Biochemist: A tryptophan, large and flat, sits among charged residues on the helices of this site in Nocardioides DNA gyrase subunit A. The target sequence is: MKNRNPEVGPEEDLQDALRQVHIYAAIAAAASDAHAILDVMLSAADPEAANRALVDRYAFTEVQAWAVMDLQFRRLTAMDRAKIEQRRHELGERVKDLERQLGRA

The starting antibody Fv is: VH: EVQLVESGPGLVKPSETLSLTCTVSRFSDDLYLWTWIRQPPGKGLEWIGGIKNDGYTSYSSWAKSRVTISVDTSKNQFSLKLSSVTAADTAVYYCARLDFGLSSYGLFIGLWGQGTLVTVSS VL: DIQMTQSPSSLSASVGDRVTITCQSIKSSSIKFSGWYQQKPGKAPKLLIYEVDKLQSGVPSRFSGSGSGTDFTLTISSLQPEDFATYYCAGFDYSSRELTFGQGTKVEIK

How should I read what follows?

Structural biologist: Every structure and outcome is computed, with no experimental check. Numbering is sequential along each chain. Antibody residues carry VH or VL; unlabelled ones, like that Trp66, are the target's. Each step is compared with the baseline, the best design so far.

Biochemist: What does VH Y32D/Y56V/R97N/F100L do?

Structural biologist: Predicted binding is far weaker. In the baseline, VH Tyr32 hydrogen-bonds to Asp16 and Gln20, VH Tyr56 rests on Asp70, VH Arg97 pairs with Asp16, and VH Phe100 covers Ile23. The variant has no reliable pose, but losing a positive charge and adding a negative one near Asp16 plausibly hurts.

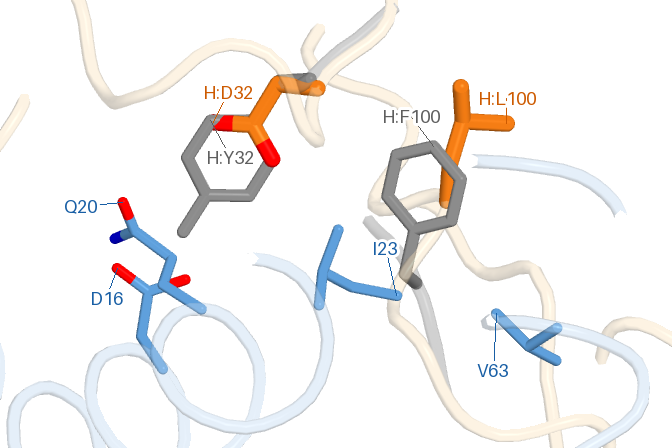
VH F100L and Y32D overlaid on the baseline pose near Asp16, Gln20, Ile23 and Val63, with old side chains gray, new ones orange and target residues blue. Throughout, dashed lines are the polar contacts of just the one model drawn; the text follows the consensus of the predictions, so the two can differ.

Biochemist: And VH D29V/F100T?

Structural biologist: It ranks far lower, its placement uncertain. Valine cannot keep VH Asp29's salt bridge to Arg87, and threonine offers Ile23 much less surface than a ring. Either could matter.

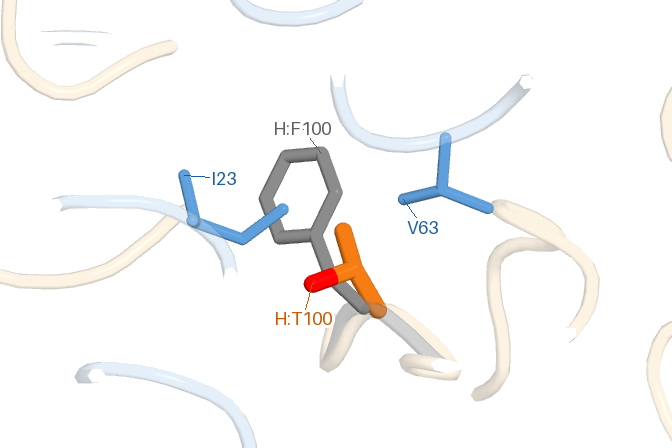
VH F100T overlaid on the baseline pose beside Ile23 and Val63.

Biochemist: What about VH D30H/G101A with VL Y94F/S95R?

Structural biologist: It ranks about level, so the baseline stays. In a shifted pose, VH His30 lies against Tyr24 and Ile27 and hydrogen-bonds to Arg75, VL Arg95 pairs with Glu48, and VL Phe94 keeps the contact with Trp66. VH Leu31 loses its packing on Tyr24 and Ile27, however, so gains and losses may cancel.

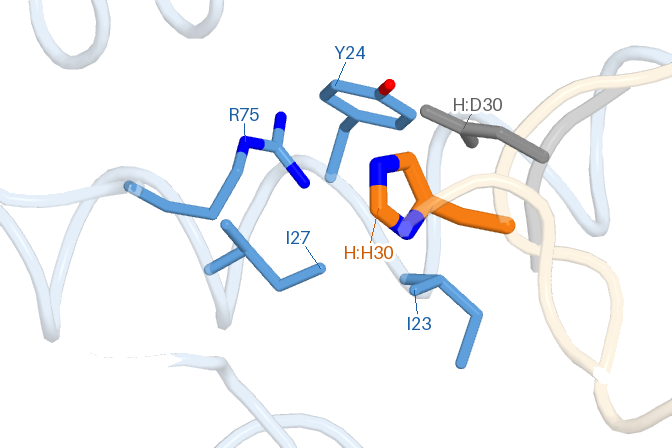
VH D30H near Ile23, Tyr24, Ile27 and Arg75, with the old binder overlaid on the new pose.

Biochemist: How does VH Y56Q/F100I fare?

Structural biologist: It underperforms in silico. The rings against Asp70 and Ile23 both go, and no dependable pose emerges. Isoleucine is still hydrophobic, so shape may count too, though the glutamine could equally be responsible.

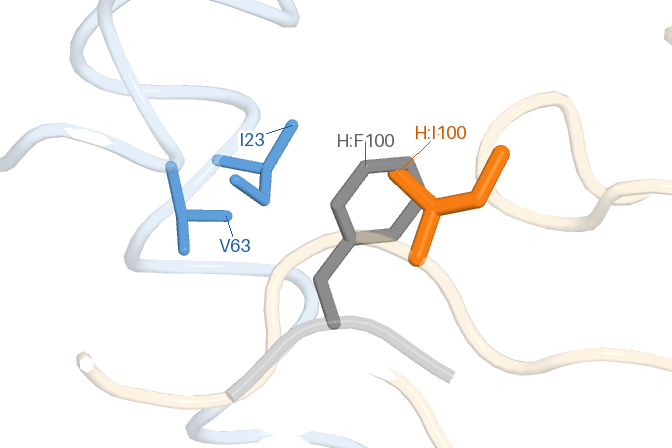
VH F100I beside Ile23 and Val63.

Biochemist: In the light chain, VL S29H/S30N?

Structural biologist: That is a poorer predicted binder. Both serines hydrogen-bond to Glu48. Their replacements can also donate hydrogen bonds but may be too bulky here; the pose is too uncertain to tell.

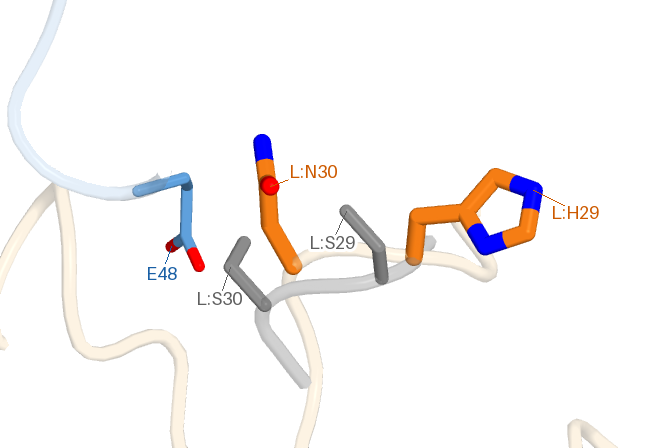
VL S29H and S30N beside Glu48.

Biochemist: And VL S29Y/Y94F?

Structural biologist: It ranks lower, with no settled pose. VL Phe94 kept its contact with Trp66 in an earlier variant, so I suspect the tyrosine, which puts a large ring where a small hydroxyl met Glu48.

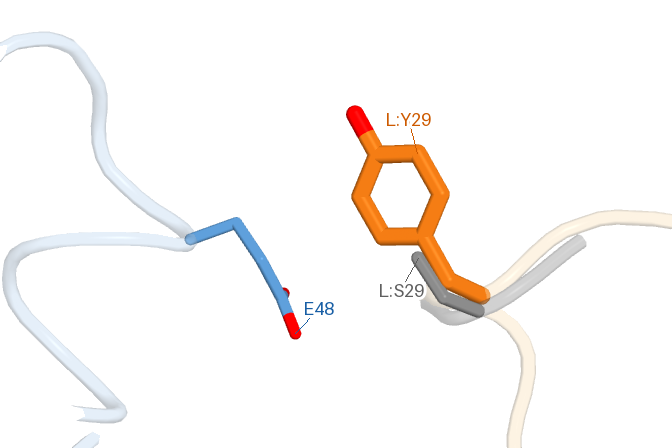
VL S29Y beside Glu48.

Biochemist: What comes of VH Y32D/R97K/F108G with VL S30A?

Structural biologist: Predicted binding weakens, and the placement is unclear. Lysine preserves the charge facing Asp16, but VH Asp32 may repel that residue. Glycine also removes VH Phe108's ring from Arg19, and alanine removes VL Ser30's hydroxyl from Glu48.

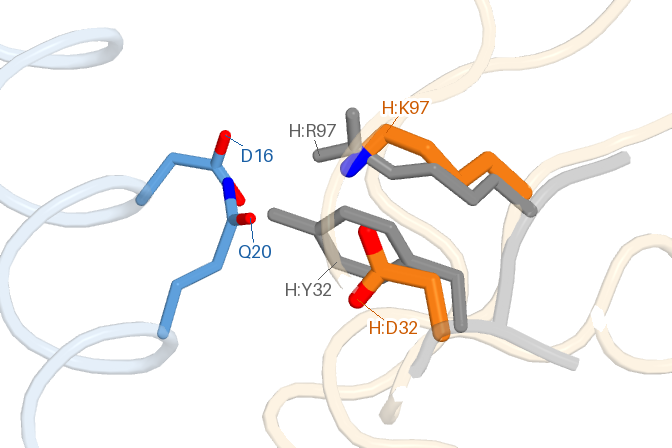
VH Y32D and R97K overlaid on the baseline pose near Asp16 and Gln20.

Biochemist: VH S28F with VL S57D?

Structural biologist: It underperforms badly in silico. VL Ser57 sits against Glu12, with Glu11 nearby, so aspartate could be repelled. VH Ser28 only grazes Arg87, and a ring might crowd that spot. Without a trustworthy pose, both remain guesses.

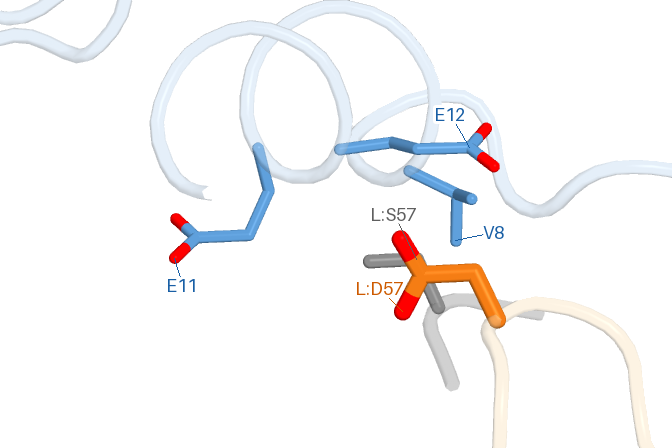
VL S57D near Val8, Glu11 and Glu12.

Biochemist: What happens with VH D29K/F100Q?

Structural biologist: It ranks lower and finds no clear pose. Lysine puts a positive charge where aspartate paired with Arg87, while glutamine offers hydrophobic Ile23 a polar group. Both look like mismatches.

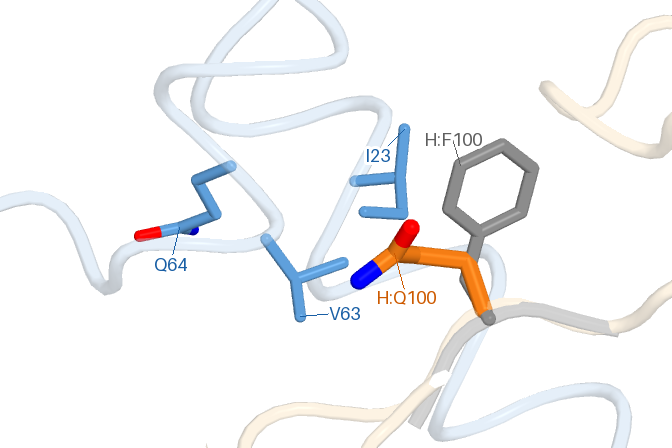
VH F100Q overlaid on the baseline pose near Ile23, Val63 and Gln64.

Biochemist: And VH G55S with VL Y50T?

Structural biologist: Predicted binding is essentially unchanged. VH Ser55 skims Gln72 much as the glycine does, and VL Thr50 gives up only a glancing contact with Arg19. Both positions seem peripheral in this pose.

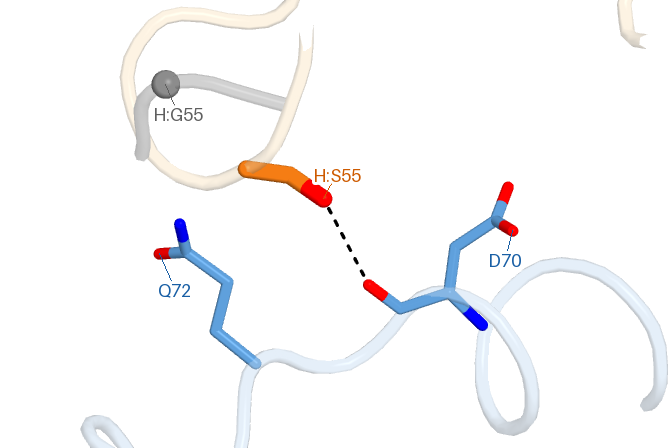
VH G55S near Asp70 and Gln72.

Biochemist: How about VL Y50F/Y94F?

Structural biologist: It ties with the baseline, which stays. VL Phe50 still brushes Arg19 and VL Phe94 still lies against Trp66, suggesting that neither hydroxyl contributes much here.

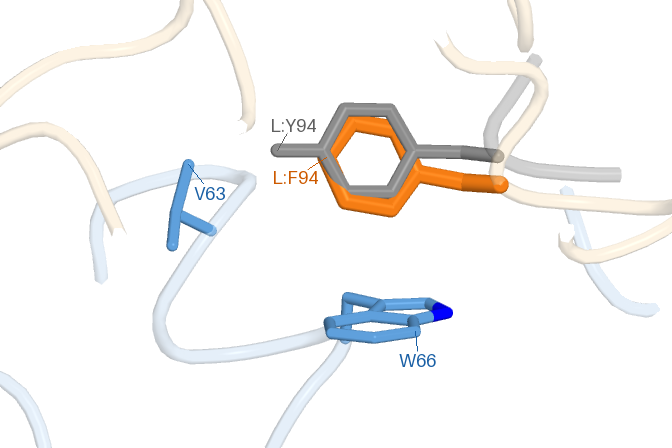
VL Y94F beside Val63 and Trp66.

Biochemist: What of VH L33F/S104G with VL V52A/L99F?

Structural biologist: It is a poorer predicted binder, with an unresolved pose. Only VH Ser104 has a steady target contact, against Glu62. Glycine could loosen that loop, or the other mutations could disturb the antibody's own packing; the contacts cannot say.

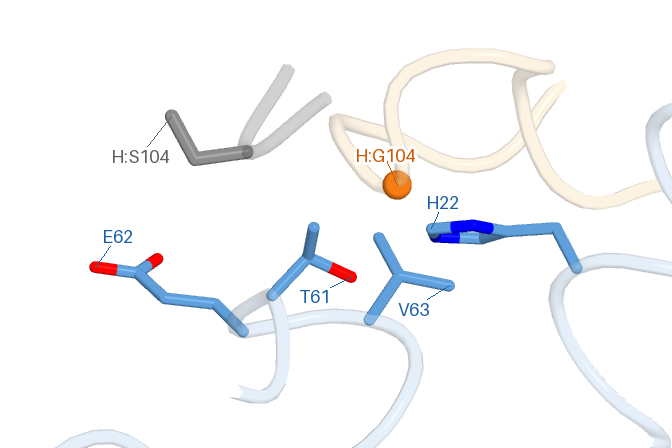
VH S104G overlaid on the baseline pose near His22, Thr61, Glu62 and Val63.

Biochemist: VH D54Y/L102G?

Structural biologist: Predicted binding is weaker, and the pose is doubtful. Glycine removes the side chain that VH Leu102 lays against Arg19 and His22. Tyrosine may also fit poorly where VH Asp54 meets Gln72 and Arg74.

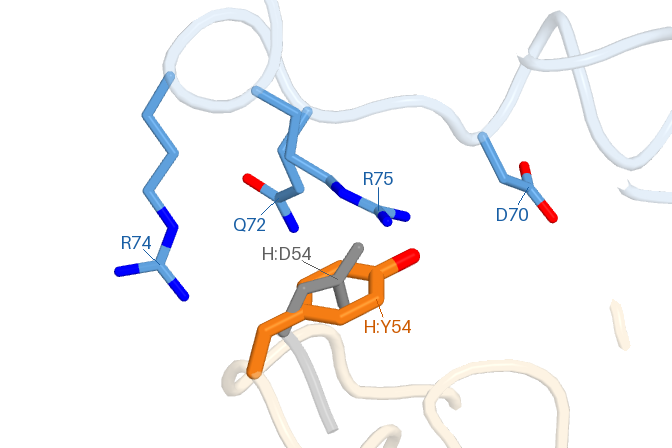
VH D54Y near Asp70, Gln72, Arg74 and Arg75.

Biochemist: What does VH D99N/F100Y do?

Structural biologist: Predicted binding is far stronger, and this becomes the baseline. VH Asp99 paired with Arg19 but sat close to the like-charged Asp16. Asparagine gives up the salt bridge and hydrogen-bonds to Asp16, probably relieving repulsion. VH Tyr100 keeps a ring on Ile23 and also packs against Arg19 and Val63. The pose shifts, bringing VH Tyr105 onto Glu62 and breaking VH Lys52's salt bridge with Asp70. Neither mutation appears alone, so the credit belongs to the pair.

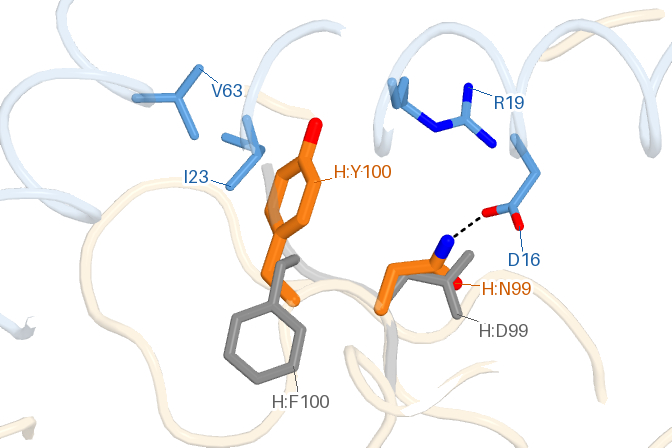
VH D99N and F100Y near Asp16, Arg19, Ile23 and Val63, with the old binder overlaid on the new pose.

Biochemist: From there, VH G55A/Y100F/S104L/F108Y?

Structural biologist: It ranks far lower, with no convincing pose. VH Ser104 now touches Trp66 and hydrogen-bonds to Asp70, which a leucine side chain cannot do. VH Tyr100 also loses its hydroxyl, and the ring of VH Phe108, on Arg19, gains one. The blame cannot be divided.

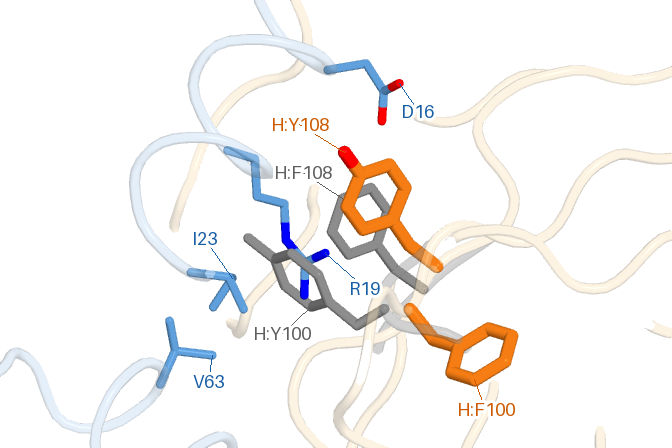
VH F108Y and Y100F near Asp16, Arg19, Ile23 and Val63.

Biochemist: And VH D30E/R97Y with VL Y50F/S57F?

Structural biologist: It is a much poorer predicted binder. The pose moves, and VH Tyr97 makes no lasting contact where arginine paired with Asp16. Hydrogen bonds also vanish between VH Asp30 and Tyr24, VL Tyr50 and Arg19, and VL Ser57 and Glu12. VL Phe57 spreads over Val8, Glu11 and Glu12, but that apparently cannot repay the polar losses.

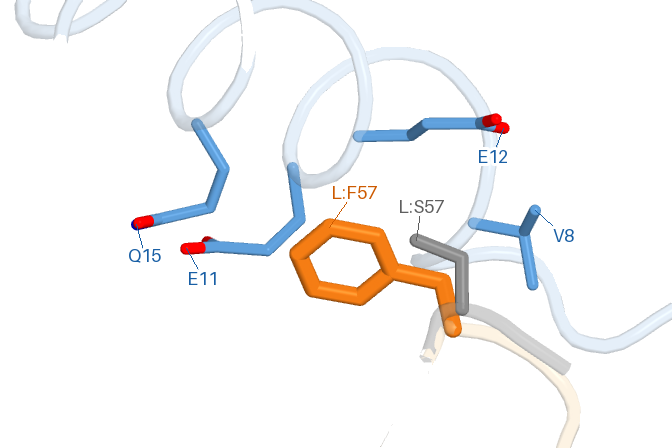
VL S57F near Val8, Glu11, Glu12 and Gln15, with the old binder overlaid on the new pose.

Biochemist: What about VH K52Y/L102F/L107G with VL K32Y?

Structural biologist: It outperforms the baseline in silico and replaces it. VL Lys32 paired with Glu48 and touched Trp66; in the shifted pose, tyrosine both packs against and hydrogen-bonds to Glu62 and Trp66. VH Phe102 lies on Arg19 and His22, contacts the leucine had lost in the previous baseline. VH Tyr52 and VH Gly107 make no steady contact. The rings on the target are the likeliest explanation, though no mutation is isolated.

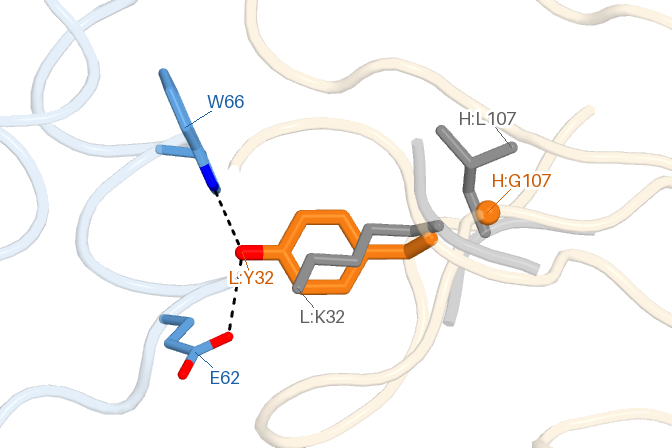
VL K32Y and VH L107G with Glu62 and Trp66, the old binder overlaid on the new pose.

Biochemist: And VH R97L with VL Y32G?

Structural biologist: Predicted binding is far weaker, and no pose holds. Leucine cannot form VH Arg97's salt bridge to Asp16, and glycine strips away the tyrosine at Glu62 and Trp66. Either loss could explain it.

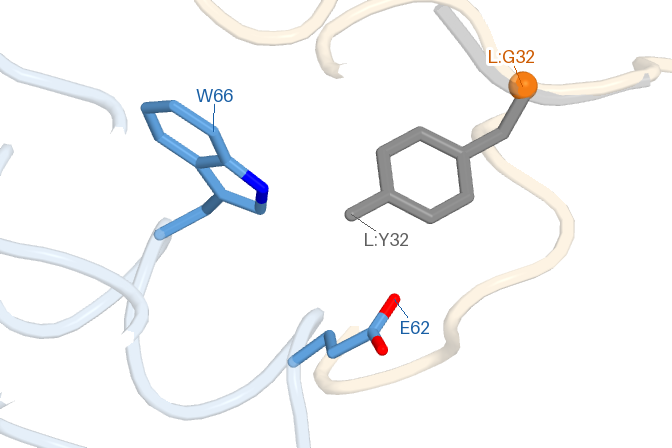
VL Y32G overlaid on the baseline pose beside Glu62 and Trp66.

Biochemist: Which design comes out best overall?

Structural biologist: The one carrying VH K52Y/D99N/F100Y/L102F/L107G and VL K32Y. It ranks far above the start, with a confidently predicted interface. Its sequence is: VH: EVQLVESGPGLVKPSETLSLTCTVSRFSDDLYLWTWIRQPPGKGLEWIGGIYNDGYTSYSSWAKSRVTISVDTSKNQFSLKLSSVTAADTAVYYCARLNYGFSSYGGFIGLWGQGTLVTVSS VL: DIQMTQSPSSLSASVGDRVTITCQSIKSSSIYFSGWYQQKPGKAPKLLIYEVDKLQSGVPSRFSGSGSGTDFTLTISSLQPEDFATYYCAGFDYSSRELTFGQGTKVEIK

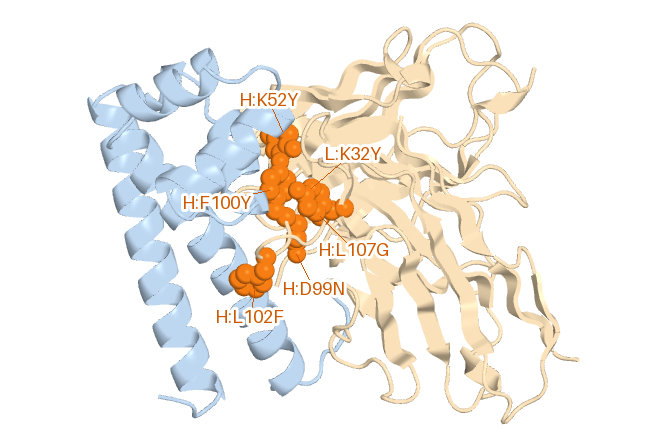
The final complex, with the target pale blue, the binder pale orange and side chains that differ from the start as orange spheres.

Biochemist: So what does this target want from a binder?

Structural biologist: The predictions favor aromatic rings on its helices, supported by well-matched polar groups. At Asp16, they favor positive VH Arg97 beside a neutral hydrogen-bonding residue, VH Asn99. VH Tyr100 packs on Val63 and, in the final pose, hydrogen-bonds to Asp70, which also pairs with VL Arg97. VH Phe102 and VH Phe108 cover Arg19, the former reaching His22 too. VL Tyr32 offers Glu62 and Trp66 both ring and hydroxyl, while VL Tyr94 adds a ring against Trp66, where phenylalanine served equally in the starting design.

They disfavor acidic side chains facing Asp16 or Glu12, non-aromatic residues at VH 100, bulk at VL 29 near Glu48, and glycine in place of side chains that touch the target. Because the mutations all come in groups, each of these position-by-position preferences remains an inference.